Researcher: The target is the flagellar basal body rod protein FlgB from Legionella geestiana: METTTSLNLLKSALDVSLMRHEAISLNIANRETAGFQPLEVRFVDQLREEGGLSAEFSVLDTPVALDAEIAKGLENATYYRSLLRGIQHEFSLLRLSLQGGTGL

The starting nanobody, numbered sequentially along its chain, is: QVQLQESGGGLVQAGGSLRLSCAASGSSFSFYYLGWYRQAPGKLRELVAAIDGAGGTNYADSVKGRFTISRDNAKNTVYLQMNSLKAEDTAVYYCNARSLLPSRGGDYWGQGTQVTVSS

Structure prediction before any mutation:
């Protein structure tokens, strides 16, 4: 079975989720820091040619609401864990690789 | 395994609004990267908006602030709310779902829905 596009997209989704965690953590830590501009993760759909996504940090000129940022963090953590469960399930179906795991 | 059905297209005057829907059958959207693309006559298909499983979104610069992508996982549906429509938004709009799991296959497209913005 060859699904290079799906595998590349999965790797990209993990990377985007980790970047989002970092942005959220910085926004929370710096919510009252003068001059700090909140971060978000913006991803570019690099489409079909390679099957993956590119992501970059982007700067916003808006205040951070602590409760909203915590909620985003929880949703992102839940998503990340679901991706890991999906990876574990895919390995059990393939029965091919000694390398388990995650790209943390 | 996923079949996508778009709806909500049509003719609208400039400045108006439309809401596109894309319903999936055959599988849950949970492990799919979802997006809306459009193609005008004589142009290449371009990304309009995308949403991941955590609700993170991305928009083409030409639609930022006017279009909103959202998903309802309970209904297996992705939406595109299009406000302040311009003639330049006239195109066939396609729903796209890309599997994050190799065992679920790859890339799925709907048949498209026409959006026409008259001035």
């Amino acid at each position: 079975m060859e699904t290079t596009t799906s595998l590349n997209l999965l790797k990209s989704a993990l990377d985007v989720s980790l970047m989002r965690h970092e942005a959220i953590s910085l926004n929370i830590a710096n919510r009252e820091t003068a001059g700090f501009q909140p971060l978000e993760v913006r991803f570019v759909d690099q489409l079909r040619e390679e099957g993956g996504l590119s992501a970059e940090f982007s700067v916003l000129d808006t205040p951070v609401a602590l409760d909203a940022e915590i909620a985003k963090g929880l949703e992102n953590a839940t998503y990340y864990r679901s991706l890991l469960r999906g990876i574990q399930h895919e390995f059990s179906l393939l029965r091919l690789s000694l390398q388990g795991g995650t790209g943390l | 395994q996923v079949q996508l059905q778009e709806s909500g297209g049509g003719l609208v005057q400039a400045g108006g609004s439309l809401r596109l829907s894309c319903a999936a059958s055959g599988s849950s959207f949970s492990f799919y990267y979802l997006g809306w693309y459009r193609q005008a006559p004589g142009k290449l298909r371009e990304l309009v908006a995308a949403i991941d499983g955590a609700g993170g979104t991305n928009y083409a610069d030409s639609v930022k602030g006017r279009f909103t992508i959202s998903r309802d996982n309970a209904k297996n549906t992705v939406y595109l709310q299009m406000n302040s429509l311009k003639a330049e938004d006239t195109a066939v709009y396609y729903c796209n779902a890309r599997s994050l799991l190799p065992s679920r296959g790859g890339d799925y497209w709907g048949q498209g829905t026409q959006v026409t913005v008259s001035s």

Modeller: Every structure and outcome here comes from computation, with nothing measured in an assay.

Researcher: What do G56P and S103F do together?

Modeller: Computed binding goes down. The binder's Gly56 in CDR2 grazes target Arg20 and Phe43, while its Ser103 in CDR3 hydrogen-bonds to target Glu90. Phenylalanine lacks serine's hydroxyl and proline restricts the backbone. Either could matter, but the variant has no reliable placement to inspect.

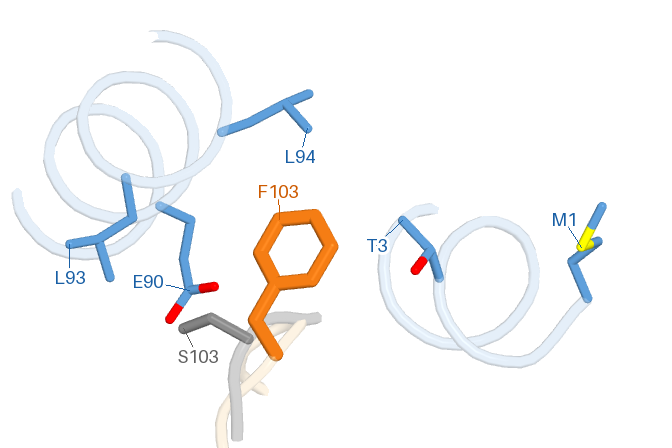
S103F near target Glu90, Leu93 and Leu94, with the old side chain gray, the new one orange and target residues blue. In every panel, a dashed line is a polar contact in that particular model; some don't hold up in repeat predictions, and the text doesn't count them.

Researcher: And Y32V, in CDR1?

Modeller: It scores about level with the starting design, which remains the current lead. Tyrosine has no stable contact, whereas valine packs against target Leu9 and makes a backbone hydrogen bond to Tyr79. Contacts with target Ser6, Gly86 and Glu90 are lost elsewhere, perhaps cancelling the gain.

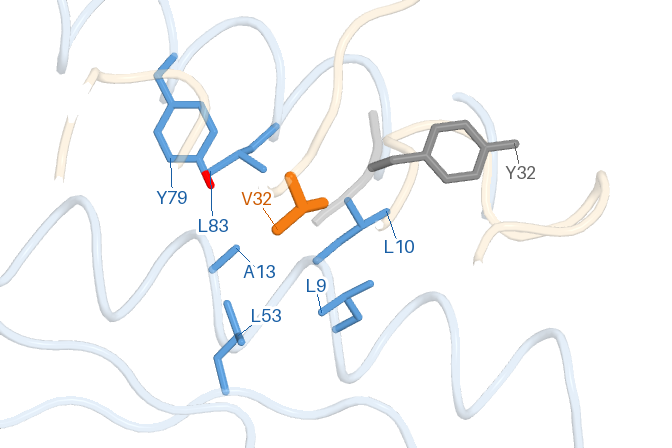
Y32V with target Leu9, Ala13 and Tyr79.

Researcher: What about D52L with L100K?

Modeller: The pair underperforms in silico, and its position on the target is uncertain. Leucine cannot reproduce the salt bridge from binder Asp52 to target Arg20. Lysine brings charge to where binder Leu100 meets the target's nonpolar Leu9, Leu10 and Ala13. Both are plausible costs.

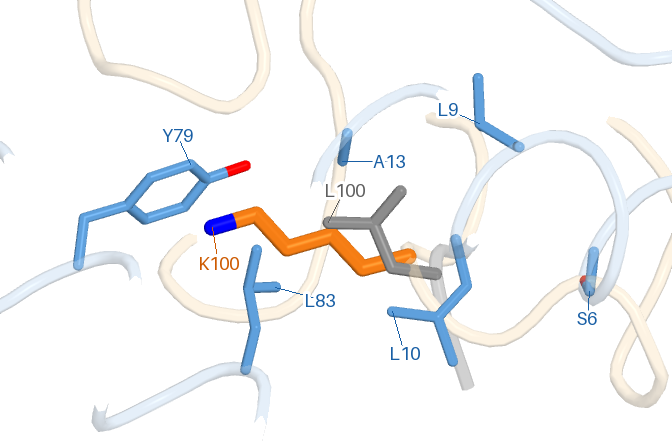
L100K laid onto the earlier design's pose, with target Leu9, Leu10 and Ala13.

Researcher: How does R98K fare, in CDR3?

Modeller: Computed binding is essentially unchanged. Arginine rests against target Leu9; lysine keeps the positive charge but only brushes target Leu9 and Leu47. That packing seems to count for little here.

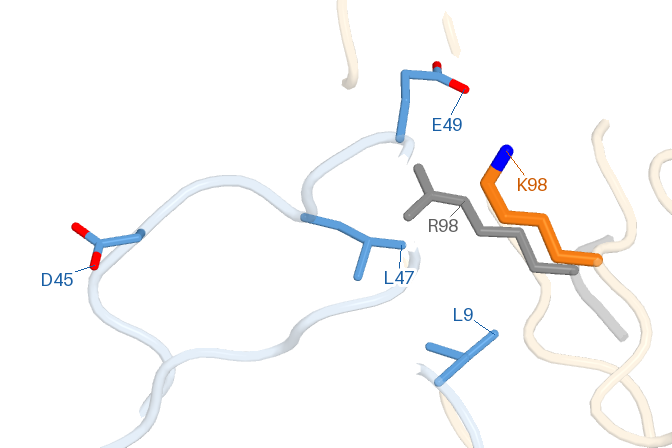
R98K with target Leu9 and Leu47.

Researcher: Suppose we combine D52S and S99Q.

Modeller: The modelled interaction gets weaker, with no dependable arrangement. Serine removes the charge that pairs with target Arg20. Binder Ser99 bonds to target Ser6 through its backbone, which glutamine could also do, though it needs more room. Their effects cannot be separated.

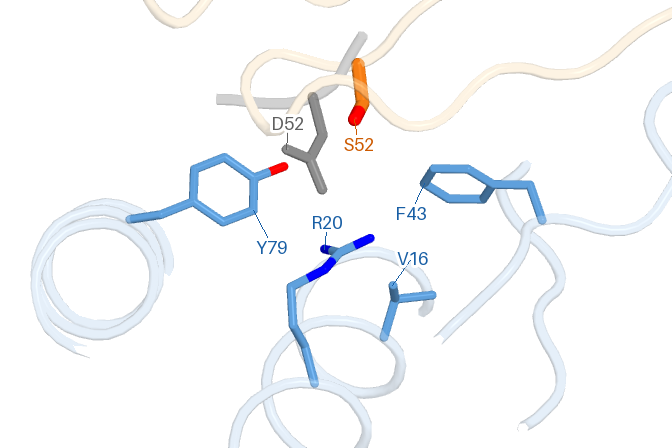
D52S with target Arg20, Phe43 and Tyr79.

Researcher: And D52N with L101Y?

Modeller: This variant scores below the current lead and is not docked convincingly. Asparagine keeps aspartate's shape without its charge, and tyrosine adds bulk where binder Leu101 lies against target Gly86 and Glu90. The repeated declines suggest Asp52 matters, but each of its replacements comes with another mutation.

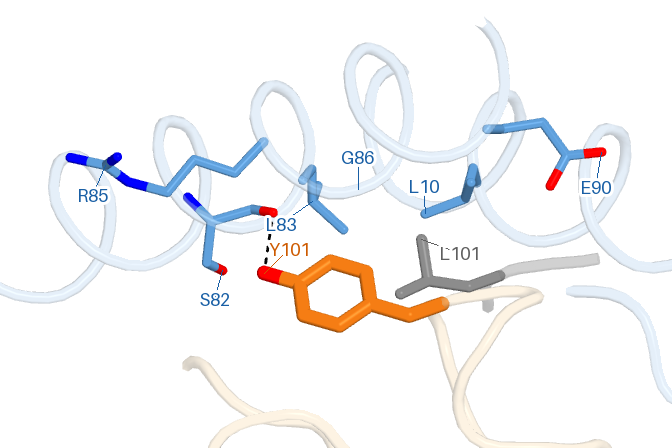
L101Y with target Leu10, Gly86 and Glu90.

Researcher: What happens with Y59L, in CDR2?

Modeller: The modelled interaction holds steady. Neither side chain makes a consistent contact with the target, which probably explains the indifference.

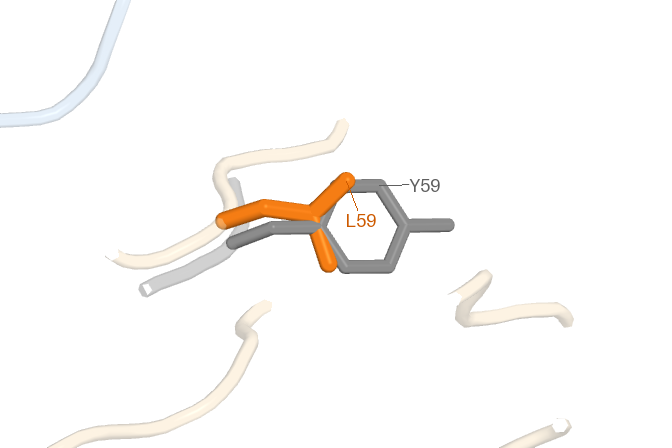
Y59L, with no target residue close enough to draw.

Researcher: How about N58D plus R98K?

Modeller: It is less likely to bind, by the model, and its placement is unclear. Binder Asn58 in CDR2 packs against target Phe43. Since R98K alone is neutral, suspicion falls on the aspartate, whose charge may sit poorly against an aromatic ring.

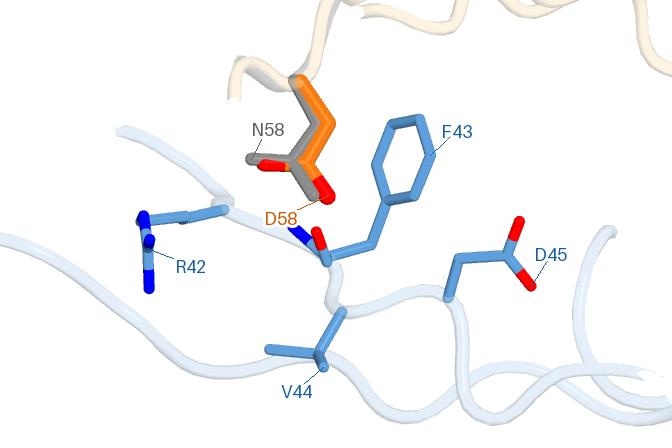
N58D laid onto the earlier design's pose, with target Arg42, Phe43 and Asp45.

Researcher: What does L100V do?

Modeller: Computed binding stays about the same. The shorter valine keeps target Leu9 and Ala13 but loses Leu10, and the neighbouring backbone bond to target Ser6 disappears. A smaller hydrophobic group apparently suffices.

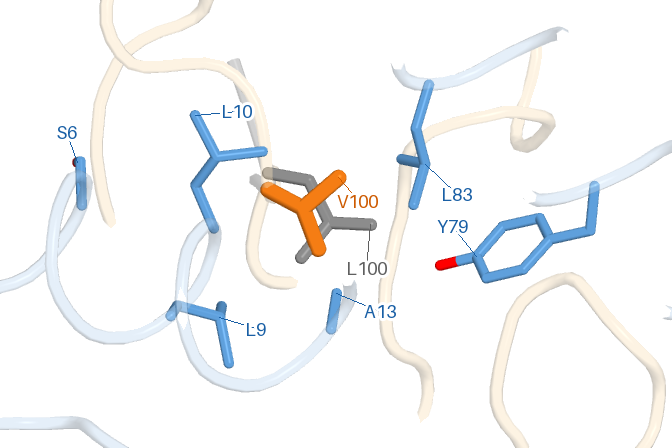
L100V with target Leu9, Leu10 and Ala13.

Researcher: Take Y33F, G53A and G56N together.

Modeller: They underperform in silico, leaving no trustworthy complex. Binder Tyr33 in CDR1 packs against target Phe43 and Leu53, and the mutation removes only its hydroxyl. Both CDR2 glycines skim the target, Gly53 at Tyr79 and Gly56 at Arg20 and Phe43. Added side chains might crowd that loop, though no mutation is isolated.

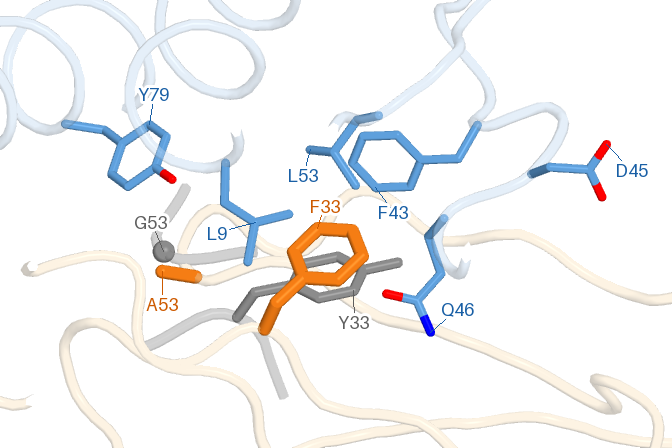
Y33F and G53A with target Phe43, Leu53 and Tyr79.

Researcher: And Y33F with L100V and R104G?

Modeller: Computed binding goes up, and all three carry forward into the current lead. Binder Phe33 keeps target Phe43 and Leu53, so the ring appears sufficient. Val100 holds target Leu9 and Ala13 without Leu10, and CDR3 position 104 has no stable contact before or after. Contacts with target Ser6 and Gly86 drop away elsewhere, so the interface does not explain the gain.

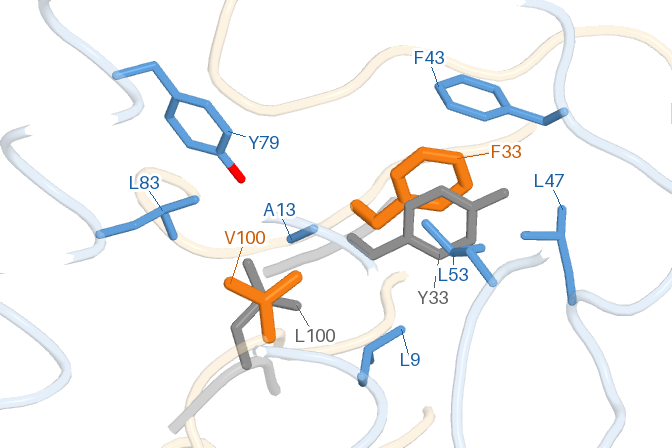
L100V and Y33F with target Leu9, Ala13, Phe43 and Leu53.

Researcher: What about G53T?

Modeller: The modelled interaction gets much weaker, and the nanobody finds no settled position. Glycine lies just at the edge of target Tyr79. A branched side chain may not fit, or the loop may need a backbone shape that glycine allows. Either reading also fits the earlier variant containing G53A.

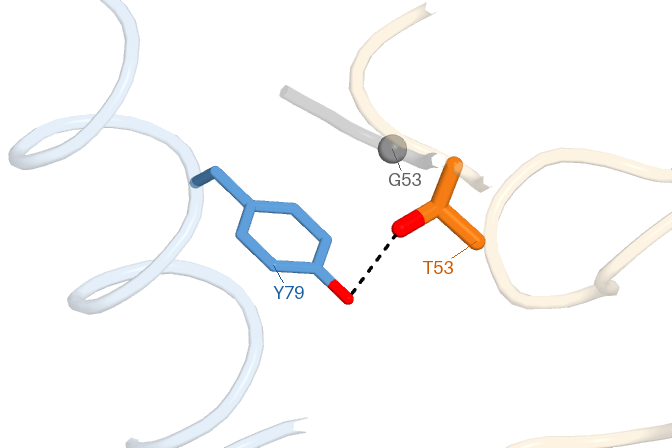
G53T with target Tyr79.

Researcher: How do G56S and V100P fare?

Modeller: They score below the current lead, with the docking unresolved. Serine adds a side chain near target Arg20 and Phe43, while proline constrains CDR3 where valine meets target Leu9 and Ala13. Either loop could be disturbed.

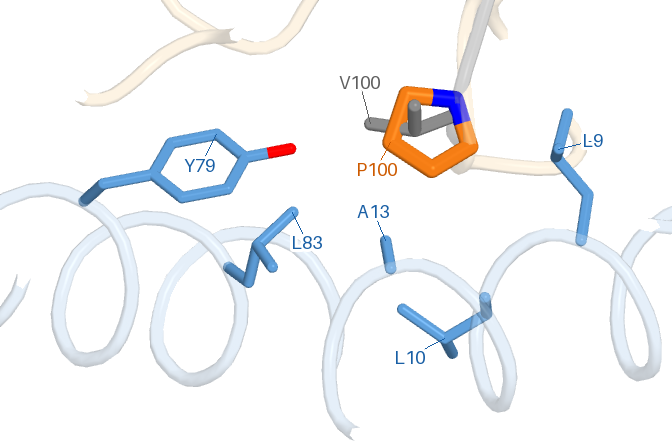
V100P with target Leu9, Leu10 and Ala13.

Researcher: And L101S?

Modeller: Computed binding goes down sharply, and no clear binding mode emerges. In the current lead, Leu101 packs against target Leu10, Gly86 and Glu90. Small, polar serine probably cannot cover that surface. Given the earlier variant containing L101Y, fit may matter more than bulk alone.

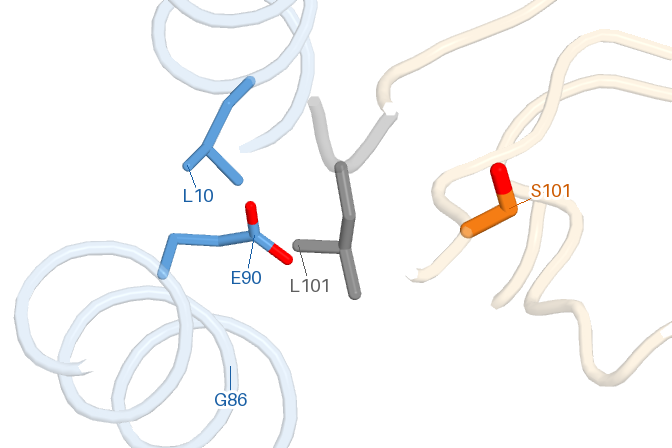
L101S laid onto the earlier design's pose, with target Leu10, Gly86 and Glu90.

Researcher: What does N58T do?

Modeller: It outperforms the current lead in silico and takes its place. Like asparagine in that design, threonine packs against target Phe43 and hydrogen-bonds to its backbone, but it also packs against Arg42. This strand seems to suit a neutral hydrogen-bond donor with some nonpolar surface, which aspartate is not.

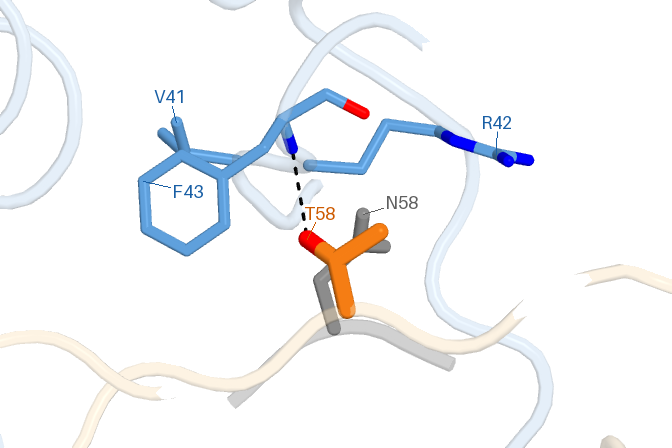
N58T with target Val41, Arg42 and Phe43.

Researcher: What about S30K with Y32V, both in CDR1?

Modeller: The variant is much more likely to bind, by the model, and becomes the current lead. Position 30 trades a glancing contact with target Tyr79 for one with Ser82. Val32 nestles against target Leu9, Ala13 and Leu53, where tyrosine has no steady partner.

The nanobody also shifts. Its Arg98 gains packing against target Gln46 and a hydrogen bond to the Gly52 backbone, and its framework Leu47 meets target Asp45. Binder Phe31 leaves target Ser82 and Leu83, and Val100 leaves Ala13. Valine's hydrophobic fit is a tempting explanation, but Y32V alone is neutral in the starting design, so the gain may depend on lysine or the mutations already carried forward.

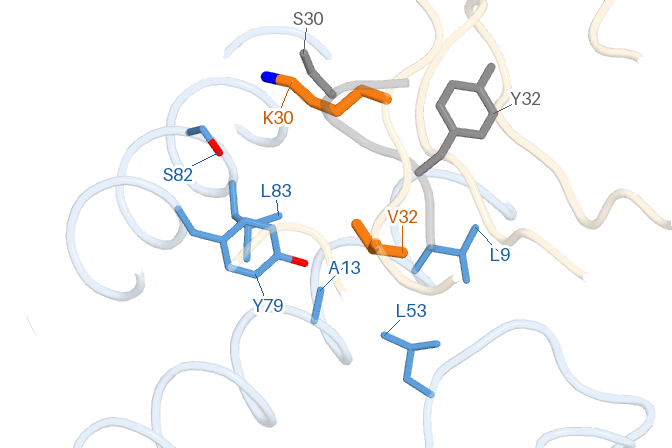
Y32V and S30K with target Leu9, Ala13, Leu53 and Ser82.

Researcher: And F33W with S99E?

Modeller: The pair scores far below the current lead. Tryptophan keeps target Phe43 and Leu53 but loses phenylalanine's contact with Gln46. Glutamate, like serine, only grazes target Leu9. Binder Val32, Tyr37 and Leu47 lose their contacts with target Leu53, Gln46 and Asp45, respectively. The larger ring may push that target loop away, although the added charge could contribute.

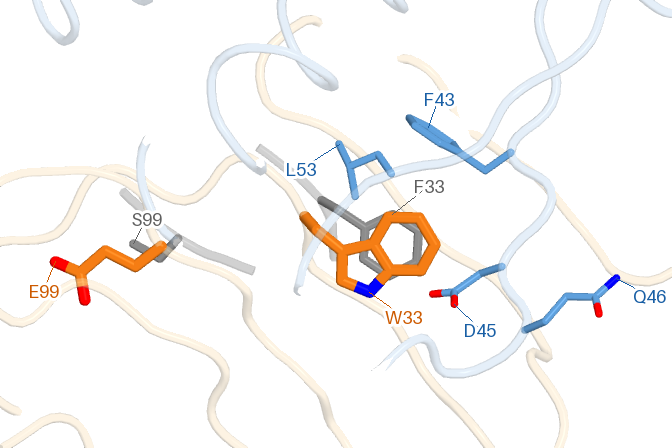
F33W and S99E with target Phe43, Gln46 and Leu53.

Researcher: How does G106R do, in CDR3?

Modeller: The modelled interaction gets weaker. Glycine lightly touches target Thr5 and Leu9, whereas arginine packs against Glu2 and forms a salt bridge with it. Binder Leu47 meanwhile loses target Asp45. An ion pair at a possibly mobile chain end may be worth too little to offset that change.

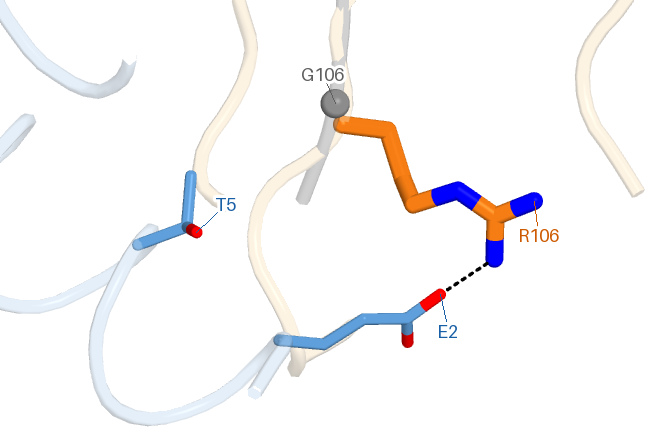
G106R with target Glu2 and Thr5.

Researcher: Which design is best overall, and what does this target want?

Modeller: The best carries S30K, Y32V, Y33F, N58T, L100V and R104G. Its computed binding is far above the starting design's, and its predicted interface is moderately confident. Its sequence is: QVQLQESGGGLVQAGGSLRLSCAASGSSFKFVFLGWYRQAPGKLRELVAAIDGAGGTTYADSVKGRFTISRDNAKNTVYLQMNSLKAEDTAVYYCNARSVLPSGGGDYWGQGTQVTVSS

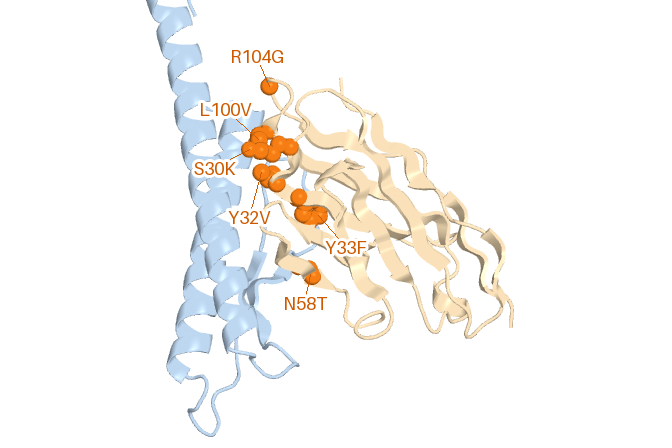
The whole final complex, with the target pale blue, the binder pale orange and side chains that differ from the start as orange spheres.

Modeller: The predictions favor compact hydrophobic side chains at binder positions 32 and 100, against the target's helical patch of Leu9, Leu10 and Ala13, and retaining leucine at 101. They favor phenylalanine at 33 against target Phe43 and Leu53, and neutral threonine at 58 along the Arg42–Phe43 strand.

Binder Asp52 and Asp61 supply predicted salt bridges to target Arg20 and Arg42. Binder Tyr37, Leu47 and Arg98 hold the target loop around Gln46, although the framework contacts are never tested directly.

The clearest things to avoid are threonine in place of binder Gly53, serine at 101 and arginine at 106, despite its new salt bridge. On weaker evidence from combined mutations, the predictions also favor keeping Asp52 and Gly56, and avoiding charge at 58, 99 or 100, proline at 100 and tryptophan at 33.